# Substitutions in a minibinder against PTS sugar transporter subunit IIA

The binder covers a surface of this Halieaceae protein where helices, loops and strands meet, mixing hydrophobic, charged and histidine side chains.

Target: MSLTSEAKLADLLVFSQLSVHSKKRVFESAAEAFCDVSGLSREAVYRGLLDREKLGSTALGDGVAIPHCRIDECNAPLGCLITLSNPIDFSSSDGQGVDIVLVLLVPSQAAKEHLDLLAGAATLLSNEQTRLAIREAVEPVDLTEIVVKSGLL

Starting binder: HATPAQRRRYERRAKKVIRRRIRVTVRRLRRLLGEERVKELSEEEIDELADEVLDEIMAFMDAAGIEPTDNAVSLFQILLIDILVVNLIQ

All structures and binding effects here are computed estimates that only experiments could confirm. Every substitution is in the binder, and each step is compared with the current lead, initially the starting design.

## Step 1: G65M, L75I, I81Y

Problem: Loop residue G65 has no lasting target contact. In helix 3, L75 meets target A122, and I81 meets target R52, L55 and G56. Would this variant outcompete the current lead?

Solution: No, it is predicted to lose heavily. No reliable binding arrangement emerges, so no single substitution can be blamed.

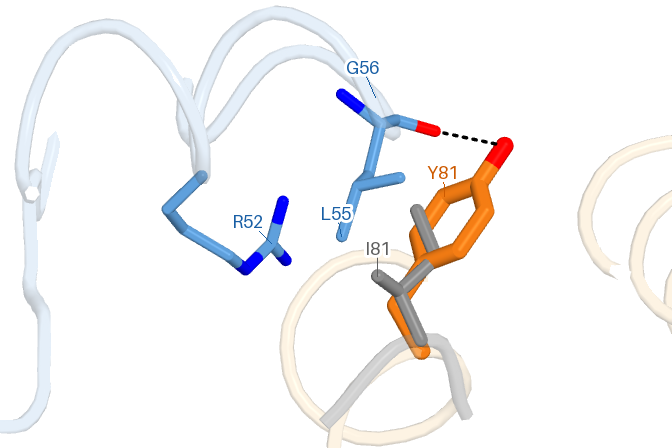
I81Y beside target R52, L55 and G56, with the old side chain gray, the new one orange and target residues blue. Each close-up shows one of several predicted models, with close polar atoms joined by dashes; a bond that most other predictions lack is treated as absent in the text.

## Step 2: V26A

Problem: V26, in helix 1, makes no persistent target contact. Would alanine be a gain or a loss?

Solution: A predicted gain, and V26A is kept. Alanine also stays off the target; its preference for helices may help the fold.

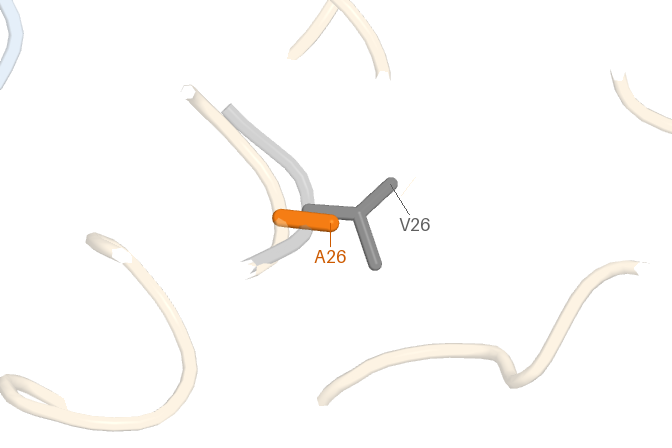
V26A, with no target residue close enough to draw.

## Step 3: A26V, A59S, L79F

Problem: A26 and helix 2's A59 lie off the interface, while L79, in helix 3, rests against target L115 and L118. How does binding shift, if at all?

Solution: Predicted binding falls sharply. F79 meets target L118 and A119, and binder F60 loses target L115 and D116. The ring may crowd this patch, but undoing V26A or adding serine could contribute.

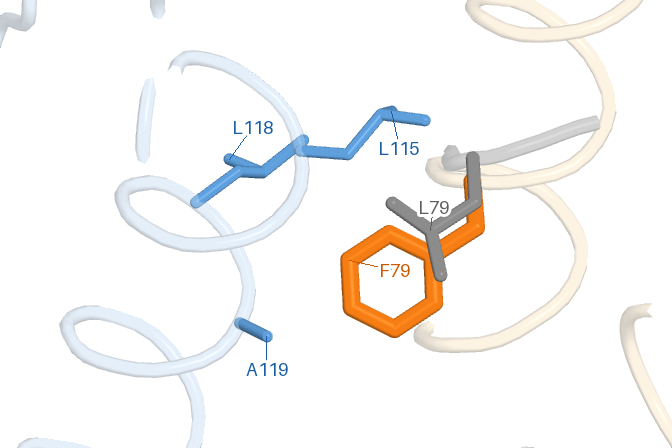
L79F with target L115, L118 and A119.

## Step 4: F60I, I78L, L79R

Problem: F60, in helix 2, covers target L115, D116 and A119. I78 contacts target T58, L60 and I66, and its backbone hydrogen-bonds to target R52. L79 meets target L115 and L118. Would this variant beat the current lead?

Solution: No, it is expected to lose badly, and the model cannot place it with confidence. Burying arginine among leucines is a plausible, untested cause.

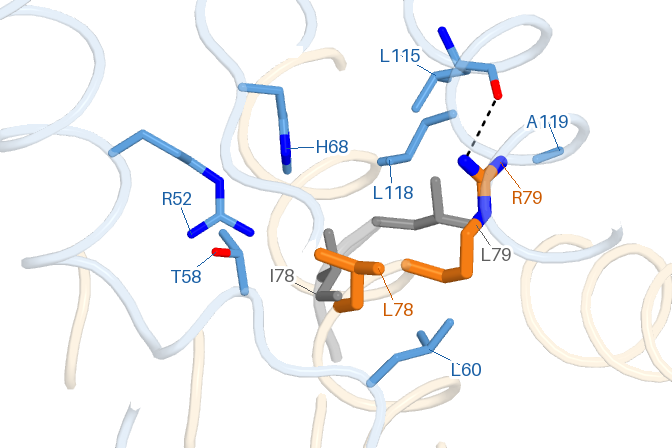
I78L and L79R with target residues including T58, L60, L115 and L118.

## Step 5: R21E

Problem: R21, in helix 1, only grazes target L55. Is reversing its charge a gain or a loss?

Solution: A computed gain, and R21E is carried forward. Glutamate grazes the same leucine, so contacts offer no explanation. It may ease repulsion within this arginine-rich helix.

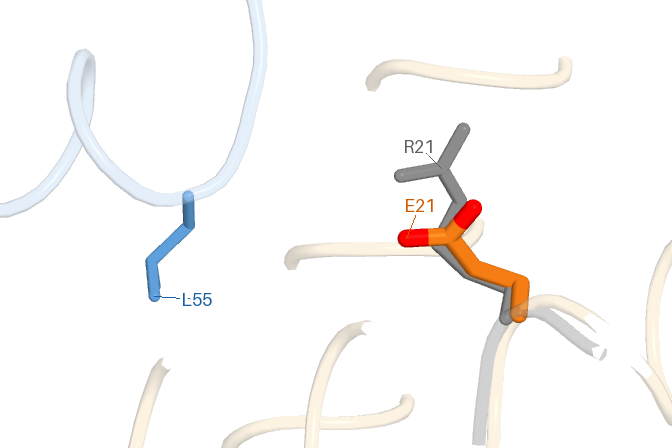
R21E near target L55.

## Step 6: R28Y

Problem: R28, in helix 1, lies against target L55 and hydrogen-bonds to its backbone. How does binding shift with tyrosine?

Solution: Steeply downward, by prediction. Tyrosine still touches target L55, but the hydrogen bond disappears, as does binder L32's contact with that leucine. Arginine's long, flexible hydrogen-bond donor probably suits this site better.

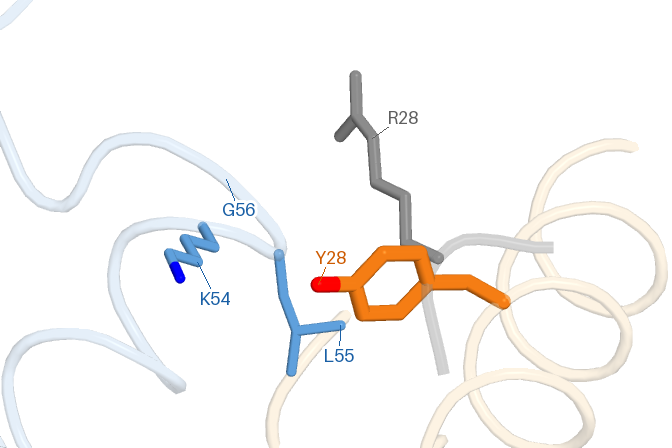
R28Y with target K54, L55 and G56.

## Step 7: V24R

Problem: V24, in helix 1, has no regular target partner. Would arginine outcompete it?

Solution: Plausibly not; they look evenly matched in the model, and the current lead stays. Arginine finds no lasting partner either.

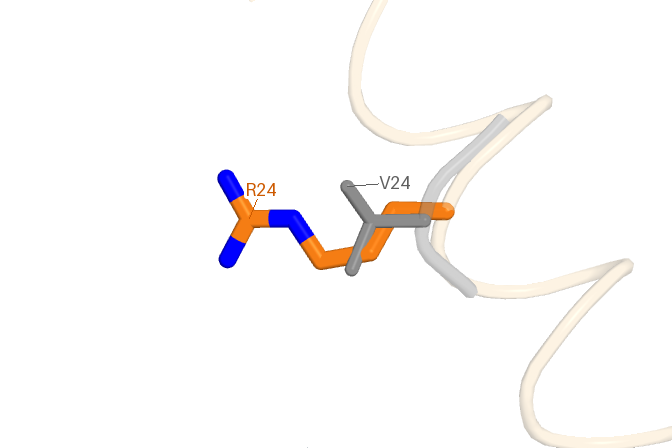
V24R, with no target residue within drawing range.

## Step 8: R28H, F60W, S74E

Problem: R28 bonds to target L55's backbone, F60 covers target L115, D116 and A119, and helix 3's S74 touches target L60. Gain or loss?

Solution: A predicted loss. W60 and E74 add hydrogen bonds to target D116 and S93, respectively. However, H28 lacks the backbone bond, W60 leaves target L115, and binder D82 loses its bond to target H114. The new bonds apparently fail to compensate.

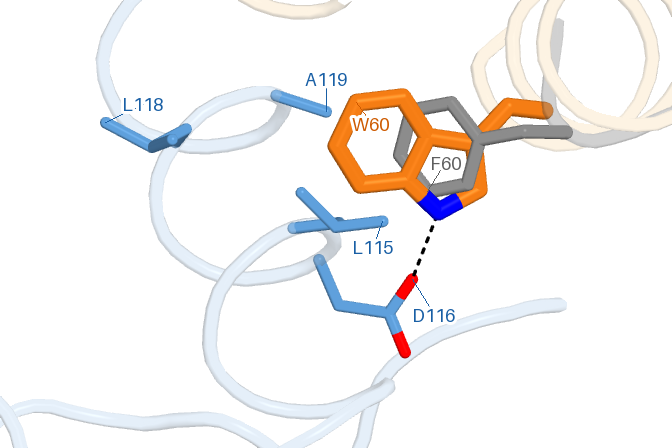
F60W with target L115, D116, L118 and A119.

## Step 9: L32P, F60M, D82A

Problem: L32, in helix 1, meets target D51 and L55, and F60 covers the patch around target L115. D82, in helix 3, forms a salt bridge with target R52 and hydrogen bonds with target H68 and H114. How does binding shift?

Solution: Downward, in the prediction. P32 loses contact, M60 retains only target L115, and A82 cannot make those polar bonds. Binder V86 gains target A111, while L79 loses target L115. Both the missing carboxylate and helix-disrupting proline are plausible causes.

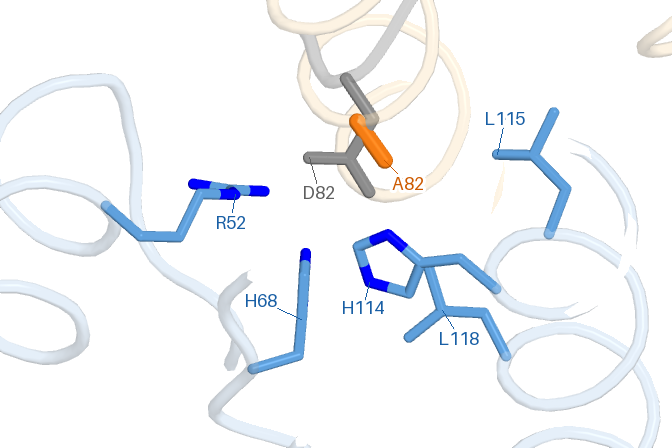
D82A with target residues including R52, H68 and H114.

## Step 10: L75M

Problem: L75 sits against target A122. Would methionine outcompete it?

Solution: No, it is predicted to lose. Methionine still reaches target A122, but binder L79 loses target L115. Leucine's shape may seat helix 3 better.

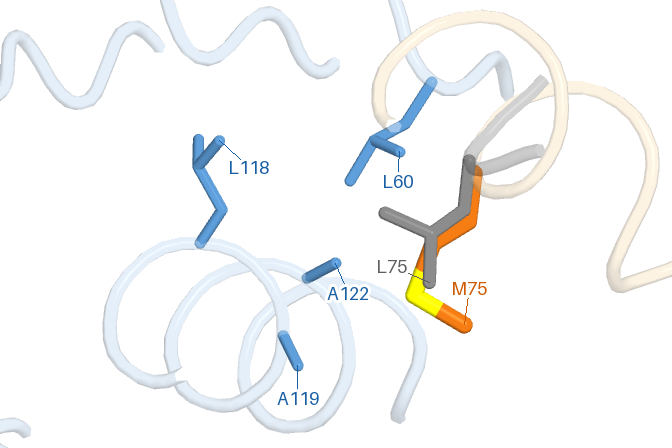
L75M with target L60, L118, A119 and A122.

## Step 11: D82N

Problem: D82 links target R52, H68 and H114. Is its neutral counterpart a gain or a loss?

Solution: A modelled loss. Asparagine keeps only the bond to target H68, and binder I78's backbone bond to target R52 also goes. Since the side chains are similar in size, the negative charge probably holds this network together.

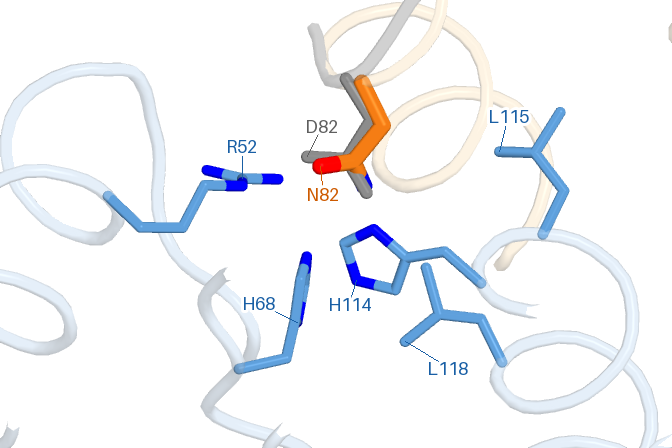
D82N with target residues including R52, H68 and H114.

## Step 12: V24R, A59E, F60V

Problem: V24 and A59 have no stable target contacts, while F60 spans target L115, D116 and A119. How does binding shift?

Solution: Predicted binding rises, and all these substitutions are kept. R24 brushes target L55, E59 lies against target K112, and V60 holds target L115. Binder E56 now reaches target L115, and L75 reaches target A119.

V24R alone was neutral, which points toward the other substitutions without separating them. Valine may let the helices settle closer, and glutamate complements lysine's charge, although no salt bridge is seen.

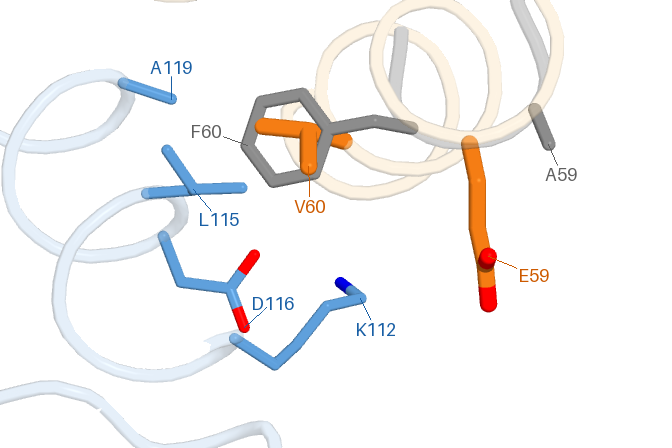
F60V and A59E with target K112, L115, D116 and A119.

## Step 13: L41P, A63G, V86D

Problem: Loop residue L41 and helix 2's A63 are off the interface, and helix 3's V86 skims target R70. Would this variant outcompete the current lead?

Solution: Plausibly not; the predictions are about level, so the current lead stays. D86 forms a salt bridge with target R70, while P41 and G63 remain off the target. The bridge may be worth little, or the other substitutions may offset it.

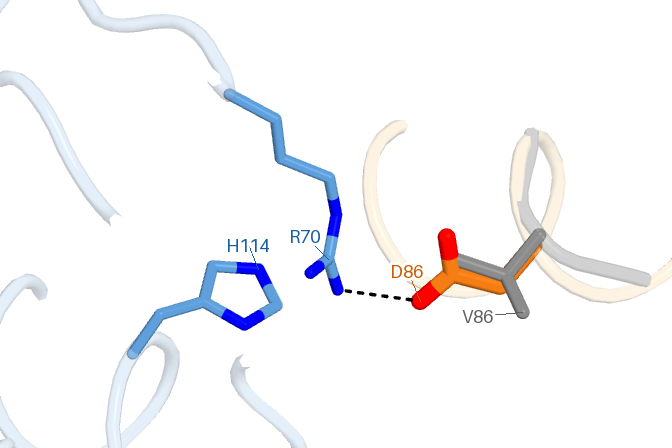
V86D with target R70 and H114.

## Step 14: I81D

Problem: I81 nestles against target R52 and L55. Would aspartate be a gain or a loss?

Solution: An expected loss. Aspartate only brushes target R52, L55 and G56 and makes no salt bridge, though binder V85 picks up target L55. This position seems to need hydrophobic bulk, even beside an arginine.

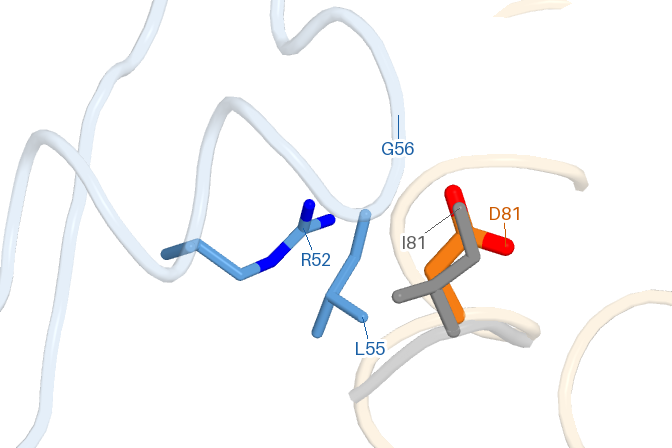
I81D with target R52, L55 and G56.

## Step 15: L29F, L75I, D82K

Problem: L29, in helix 1, touches target L55; L75 meets target A119 and A122; and D82 bonds to target R52, H68 and H114. How does binding shift?

Solution: Far downward, by computation, and the binder sits differently. F29 moves to target A122, I75 loses contact, and K82 just grazes target L3. Repulsion between lysine and target R52 could be responsible, though no substitution is isolated here.

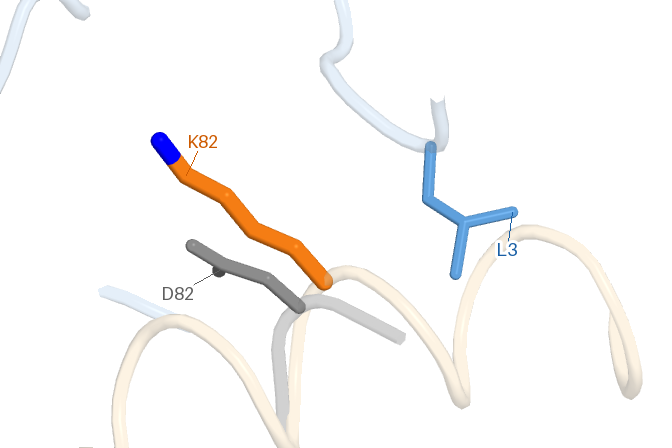
D82K near target L3, with the earlier binder superimposed.

## The resulting design

The best design comes from step 12 and carries R21E, V24R, V26A, A59E and F60V. It is predicted to bind far better than the start, with a confidently modelled interface.

Final binder: HATPAQRRRYERRAKKVIRREIRRTARRLRRLLGEERVKELSEEEIDELADEVLDEIMEVMDAAGIEPTDNAVSLFQILLIDILVVNLIQ

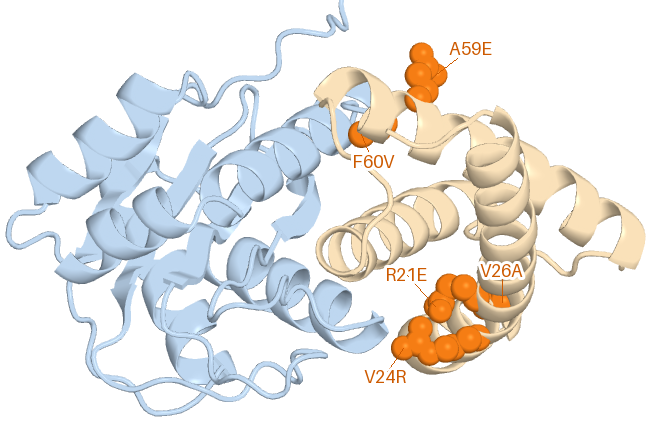
The final complex, with the target pale blue, the binder pale orange and side chains that differ from the start as orange spheres.

## What this target wants

The predictions favor aspartate at binder position 82, facing target R52, H68 and H114, and arginine at 28, bonding to target L55's backbone. Around these, they favor aliphatic side chains: L29 and I81 against target L55, I78 against target T58, L60 and I66, L75 against target A119 and A122, and L79 and I83 around target L115.

In helix 2, V60 and E59 are favored in combination, facing target L115 and K112. In helix 1, A26 and E21 help despite little or no target contact.

The predictions argue against neutralizing D82, replacing R28 with tyrosine, putting aspartate at 81 or exchanging L75 for methionine. Bulky or charged replacements for L79 also look risky, though they appear only alongside other substitutions.